Q: The target is a ribonuclease P protein component from Chloroflexota.

Target sequence: MSIQRIGREQRLRLKSDFENLRDQGKSRSNTFLVVRTVPNGLKHSRYGFIVSKRTSPLAVNRNRIKRILRDVISRIPLREERDILFIARKSALNATHAELLNATWHLCNKLELLHADGRETTTSKLR

Starting nanobody, numbered sequentially: QVQLVESGGGLVQAGGSLRLSCAASRRPSGFFSDAWFRQAPGKEREFVAKIDIFADEITYGDSVKGRFTISRDKGKNTVYLQMDSLKPEDTAVYYCAADRHYSEDVSESSFEYWGQGTQVTVSS

Predicted structure:
């Protein structure tokens, strides 16, 4: 399985996309982040990342955590046909990459966002 | 202009119940949190309850846990506060509030939009 990239068509953009997540989505959260998802009726998944000014007032810090989260997401074998929103909490600002990866994987598993079959065994990881 | 309007306040005897509603005059996209605060005469405004829409998380102030329930109607952008087992110390003006940003805080400074308030009076 190749590492997924987040391209233009895989970004949440429209006001109606966020309204649909708000109104029809479901969420799980832990200390580090919130994950919210809804089926989208497309053949691929779309992703959004939110780090609020309330969570971190400095743009450089917000951009850094978004970069880390995008990398984390690229390592998780996410299913298709879903809109998925990731929201950072304050504890994510000081979290290690490993902590964020574990936390994100766990929440995605609880939301049934992982490939459940042999595609997880075909990720780029040899272990 | 976004305006929040509370309704459902009134006079009730101790032990009774009331249900407050908060409606927005417009539906701004992106409300992340809705909350209720209250202020009794001569006291500071007190956090009552908050619902984080995108997180599906609810937080209550200690003085109301187990007696009050916050909820929202997903289709109508209306937030409710069900108040049961009311006590005279619940007497206050109740305000709804909303924020367009995700926040873990429950302080009043975290909320951008406020209603005008509705009076709740609990008689002994």
């Amino acid at each position: 399985m190749s590492i997924q990239r987040i391209g233009r068509e895989q970004r949440l953009r429209l006001k109606s996309d966020f309204e649909n997540l708000r109104d029809q989505g479901k969420s799980r959260s832990n200390t580090f982040l919130v994950v919210r998802t809804v089926p989208n009726g497309l053949k691929h998944s779309r992703y959004g990342f939110i780090v609020s000014k309330r969570t971190s007032p400095l743009a450089v810090n917000r951009n850094r955590i978004k970069r880390i989260l995008r990398d984390v997401i690229s390592r998780i074998p996410l299913r298709e046909e879903r809109d998925i929103l990731f929201i950072a909490r304050k504890s994510a600002l000081n979290a290690t990459h490993a902590e964020l990866l574990n936390a994100t994987w766990h929440l995605c598993n609880k939301l049934e966002l992982l490939h459940a079959d042999g595609r997880e065994t075909t990720t780029s990881k040899l272990r | 202009q976004v305006q929040l309007v509370e309704s459902g306040g009134g006079l009730v005897q101790a032990g009774g119940s009331l249900r407050l509603s908060c409606a927005a005059s417009r539906r701004p996209s992106g409300f992340f949190s809705d909350a209720w605060f209250r202020q009794a005469p001569g006291k500071e405004r007190e956090f009552v309850a908050k619902i984080d829409i995108f997180a599906d998380e609810i937080t209550y102030g200690d003085s109301v846990k187990g007696r009050f329930t916050i909820s929202r109607d997903k289709g109508k952008n209306t937030v409710y506060l069900q108040m049961d087992s009311l006590k005279p110390e619940d007497t206050a003006v109740y305000y709804c509030a909303a924020d367009r940003h995700y926040s873990e805080d429950v302080s009043e400074s975290s909320f951008e939009y406020w209603g005008q308030g509705t009076q709740v009076t609990v008689s002994s």

All structures and shifts in binding here are computed predictions, unconfirmed by measurement.

What does S29F/F54I do, in the binder's CDR1 and CDR2?

A: Predicted binding is reduced. Phe29 rests against the target's Lys15 and Phe18, where serine made only glancing contact. Ile54 keeps the old phenylalanine's contacts with target Arg22, Ser27 and Arg36, but trades Leu85 for Ile87. Losing the ring may cost more than Phe29 adds, though neither change is tested alone.

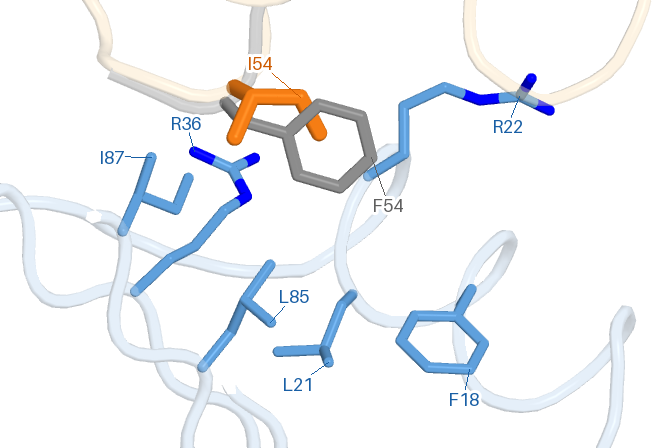
F54I beside target Arg22, Arg36, Leu85 and Ile87, with the old side chain gray, the new one orange and target residues blue. Only one of the repeated predictions is pictured each time, with dashes for its possible hydrogen bonds; the description keeps to bonds found in a majority of the models.

Q: What about I53F/D56Y, both in CDR2?

A: This variant is far less likely to bind, by the model, and has no reliable placement. Ile53 lay against the target's Arg22, while Asp56 hydrogen-bonded to Ser27 and formed a salt bridge with Arg36. Two bulky rings may crowd the loop, and tyrosine cannot supply the negative charge.

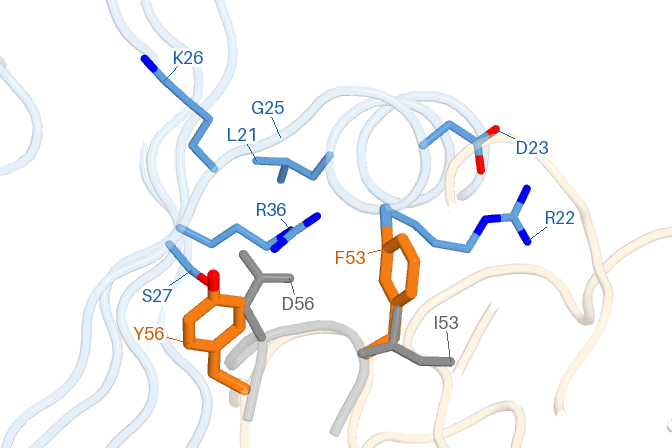
I53F/D56Y near target Arg22, Ser27 and Arg36.

Q: And P28G/I53L, in CDR1 and CDR2?

A: The pair is predicted to be helpful and becomes the working design. Gly28, like the proline, only grazes the target. Leu53 still leans on target Arg22 but loses a backbone hydrogen bond to Arg36. The binder's Ala55 gains a backbone hydrogen bond to Ser27, Asp56 shifts its bond to that serine's side chain, and Asp105 loses its salt bridge with Lys90. These mixed shifts do not clearly explain the gain.

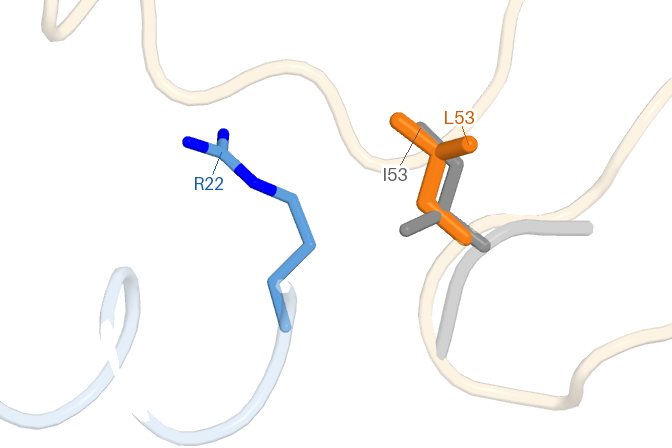
I53L beside target Arg22.

Q: How does E104D/S110E fare in CDR3?

A: Predicted binding is reduced. The shorter Asp104 keeps the salt bridge with target Arg89, but loses glutamate's close fit against Arg89 and Lys90 and its hydrogen bond to the Lys90 backbone. Glu110 adds a salt bridge with Arg54, and the binder's Ser29 and His101 gain hydrogen bonds. Apparently these do not compensate, though either change could be responsible.

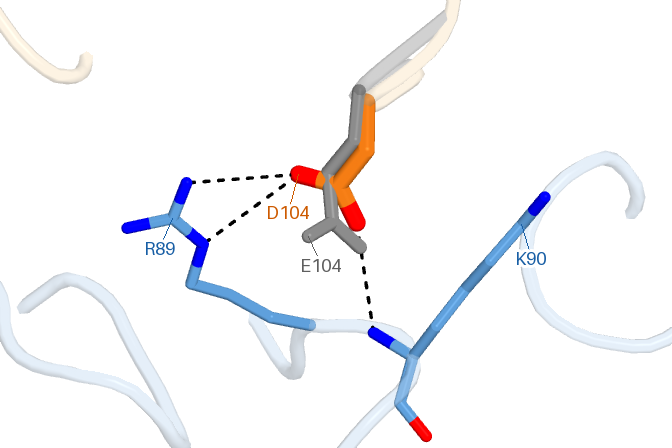
E104D beside target Arg89 and Lys90.

Q: What happens with L53M/Y102G, in CDR2 and CDR3?

A: It is predicted to be very harmful, leaving no dependable model of the complex. Tyr102 covered the target's Val34, Ile87 and Arg89, with a backbone hydrogen bond to Ser52. Glycine removes that whole side chain, a plausible cause, although replacing Leu53 against Arg22 may contribute.

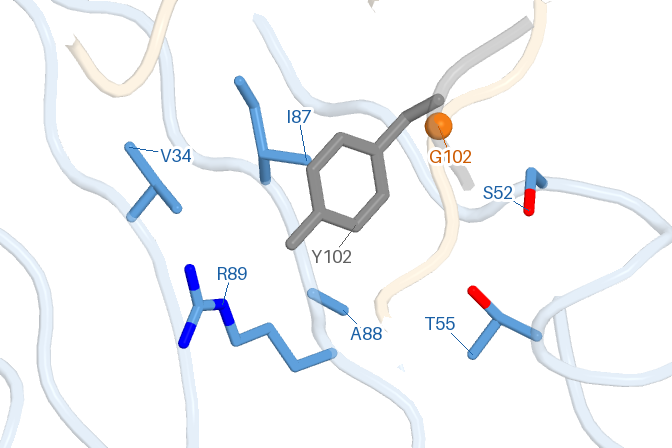
Y102G near target Val34, Ser52, Ile87 and Arg89.

Q: And Y102F alone?

A: Predicted binding is essentially unchanged, so the working design keeps tyrosine. Phenylalanine covers the same three target residues and retains the backbone bond to Ser52, suggesting that the hydroxyl is dispensable.

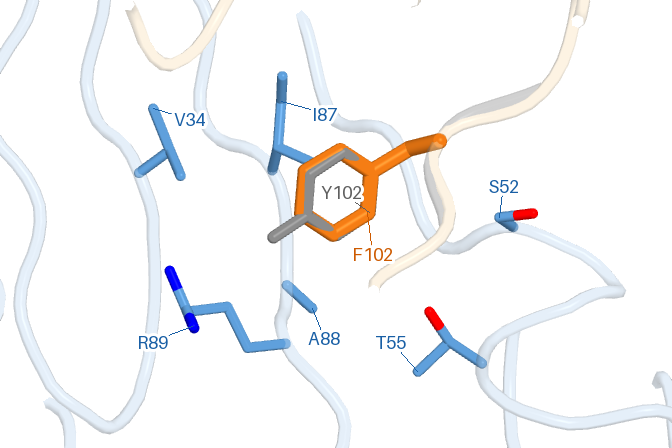
Y102F beside target Val34, Ser52, Ile87 and Arg89.

Q: What does Y102L do?

A: The model makes binding far less likely and cannot place the nanobody with confidence. Leucine is hydrophobic, but shorter and branched. Since this is the only change, it suggests that spanning target Val34, Ile87 and Arg89 takes a broad, flat ring.

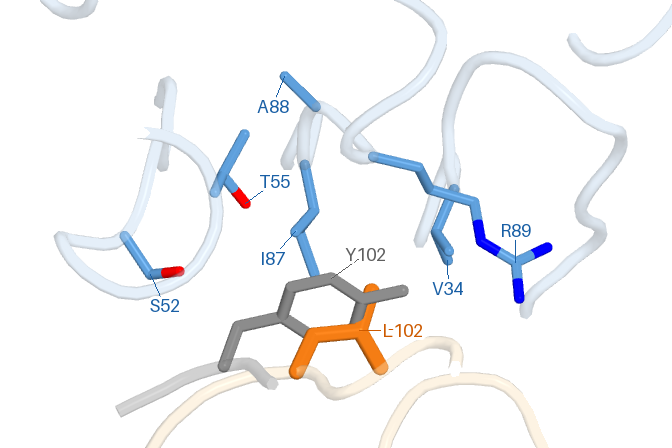
Y102L near target Val34, Ile87 and Arg89.

Q: What about D56N/Y102I?

A: Predicted binding is sharply reduced, with no trustworthy arrangement. Asparagine lacks the charge that paired Asp56 with target Arg36, and isoleucine lacks the ring that covered Val34, Ile87 and Arg89. Given the leucine result, losing the ring could suffice, so Asn56 cannot be judged separately.

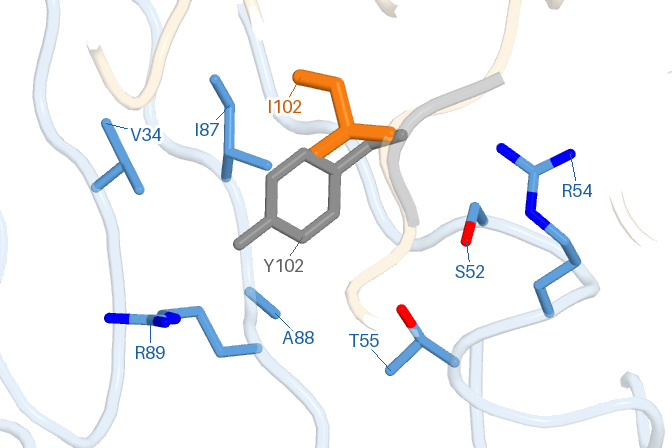
Y102I near target Val34, Ile87 and Arg89.

Q: How does Y102P/S110D fare?

A: This variant is much less likely to bind, by the model, and its position is uncertain. Proline removes the aromatic ring and constrains the backbone where Tyr102 bonded to target Ser52. Asp110 replaces a serine that held Arg54 through a backbone hydrogen bond. The earlier variants point toward the proline as the problem.

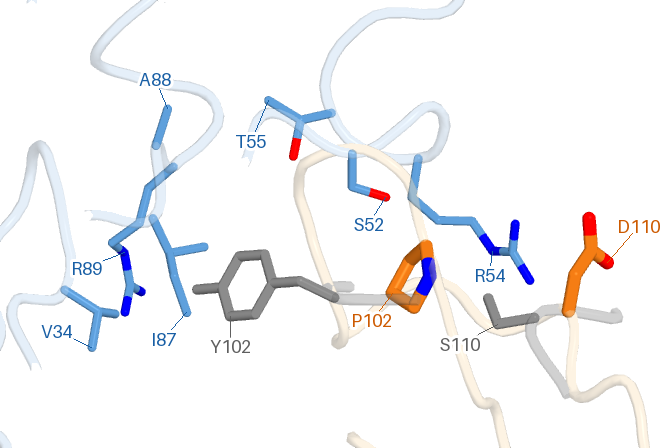
Y102P/S110D laid onto the working design's pose, near target Val34, Ser52, Arg54, Ile87 and Arg89.

Q: And S110D by itself?

A: It is predicted to be harmless, with no clear gain, and Ser110 stays. Asp110 keeps the backbone bond to target Arg54 and adds packing and a salt bridge there. The binder's His101 also bonds to Arg54, and Asp105 regains Lys90. Exposed charge pairs may gain little over contact with water. This result further implicates proline in the previous variant.

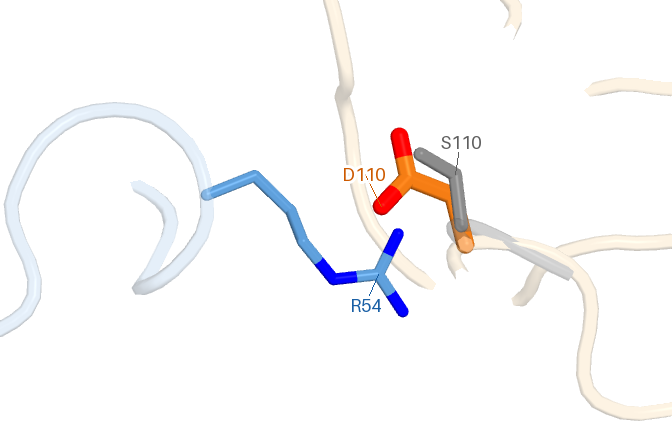
S110D beside target Arg54.

Q: What does G30I do in CDR1?

A: Predicted binding is improved, and the change joins the working design. Glycine merely brushed target Arg22, whereas isoleucine settles against Lys15, Phe18 and Glu19 on a helix. It probably buries the phenyl ring and the carbon stems of the charged neighbors, outweighing a lost contact between binder Phe54 and target Ile87.

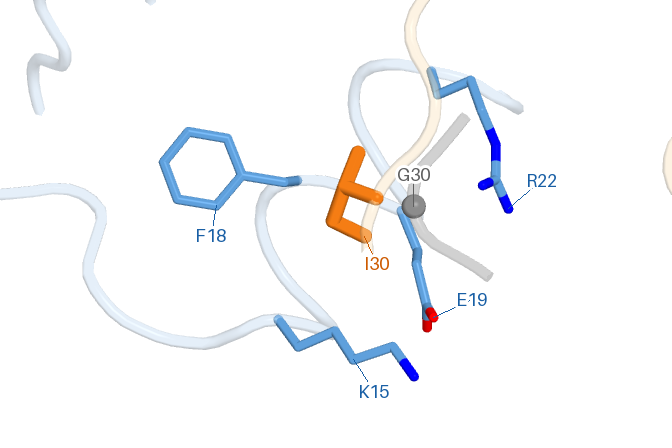
G30I beside target Lys15, Phe18, Glu19 and Arg22.

Q: What about I30R?

A: It is predicted to be harmful, so isoleucine stays. Arginine still touches target Phe18 but loses Lys15 and Glu19, even as the binder's Ser29 gains a backbone hydrogen bond to Arg22. A flexible, positive side chain probably fits poorly among these largely basic neighbors.

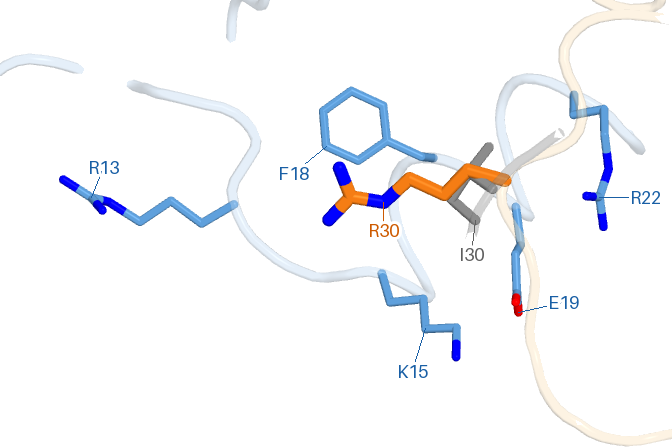
I30R near target Arg13, Lys15, Phe18, Glu19 and Arg22.

Q: And H101N in CDR3?

A: The model finds binding about as likely as before, and His101 is retained. Asparagine lies against target Arg54 as histidine did, so this contact does not seem to need a ring.

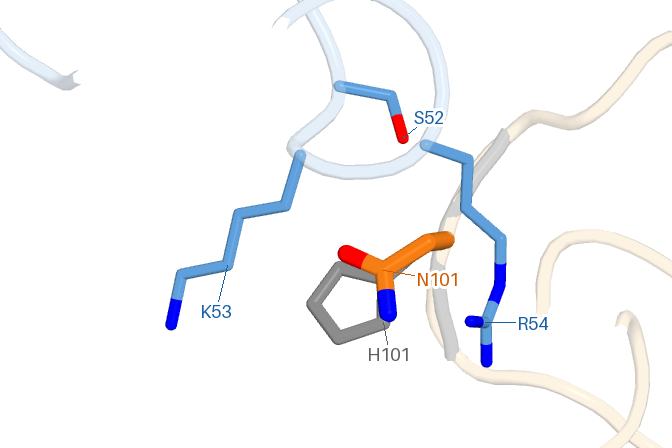
H101N near target Ser52, Lys53 and Arg54.

Q: How does Y102F/E104D fare?

A: The pair is predicted to be harmless but is not adopted. Phe102 preserves tyrosine's contacts. Asp104 no longer nestles against target Arg89, yet keeps the salt bridge and, this time, the hydrogen bond to the Lys90 backbone. The earlier decline with E104D/S110E may therefore reflect losing that bond, or Glu110 itself.

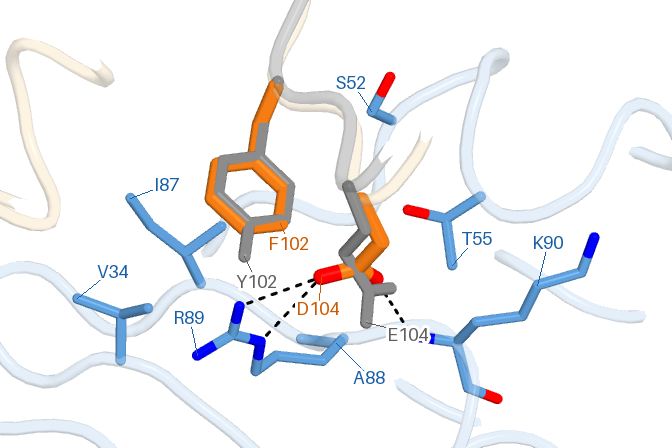
Y102F/E104D beside target Val34, Ile87, Arg89 and Lys90.

Q: What does E57Q do in CDR2?

A: Predicted binding is about the same, and Glu57 stays. Glutamate hydrogen-bonded to the target's Ser29 and paired with Arg89, while glutamine makes no lasting contact. Those interactions apparently add little, perhaps because binder Glu104 also pairs with Arg89.

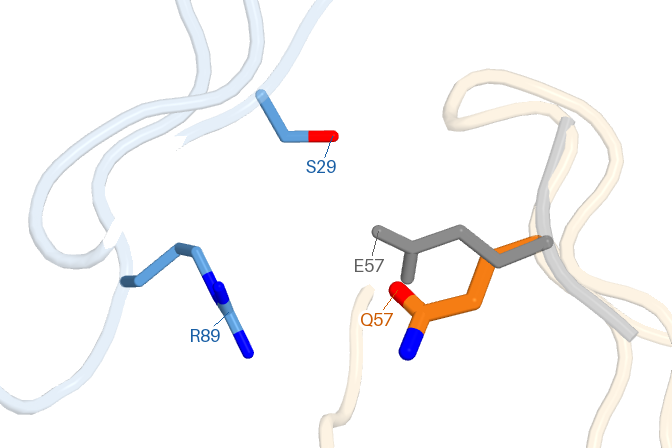
E57Q near target Ser29 and Arg89.

Q: Which design comes out best?

A: The one carrying P28G/G30I/I53L. It has a confidently modelled interface and is predicted to bind far better than the start.

Its sequence: QVQLVESGGGLVQAGGSLRLSCAASRRGSIFFSDAWFRQAPGKEREFVAKIDLFADEITYGDSVKGRFTISRDKGKNTVYLQMDSLKPEDTAVYYCAADRHYSEDVSESSFEYWGQGTQVTVSS

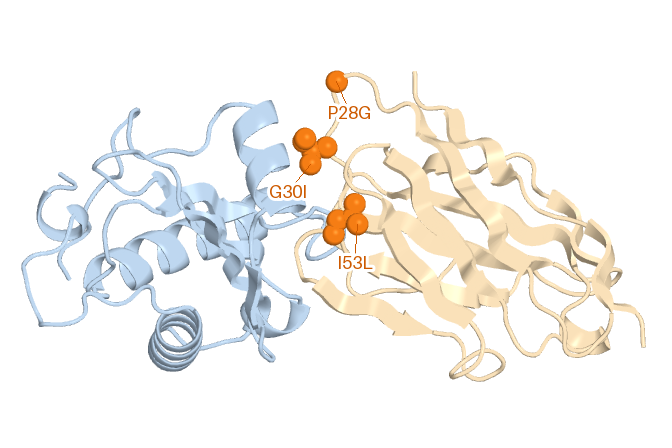
The whole final complex, with the target pale blue, the binder pale orange and side chains that differ from the start as orange spheres.

Q: What does this target want from a binder?

A: The predictions favor an aromatic ring at binder position 102, tyrosine or phenylalanine, over target Val34, Ile87 and Arg89. They also favor a compact hydrophobic side chain at position 30, such as isoleucine, against Lys15, Phe18 and Glu19.

In CDR2, the favored arrangement has Leu53 on target Arg22, Phe54 against Arg22, Arg36 and Leu85, and Asp56 holding Ser27 and Arg36. These positions were only changed in pairs, so their individual needs are less certain.

Acidic residues complement this basic surface, and either glutamate or aspartate can serve at 104. However, adding a salt bridge at 110 or removing one at 57 barely shifts predicted binding, and 101 tolerates asparagine. The predictions argue against a nonaromatic residue at 102, arginine at 30, and bulky rings at 53 and 56 together.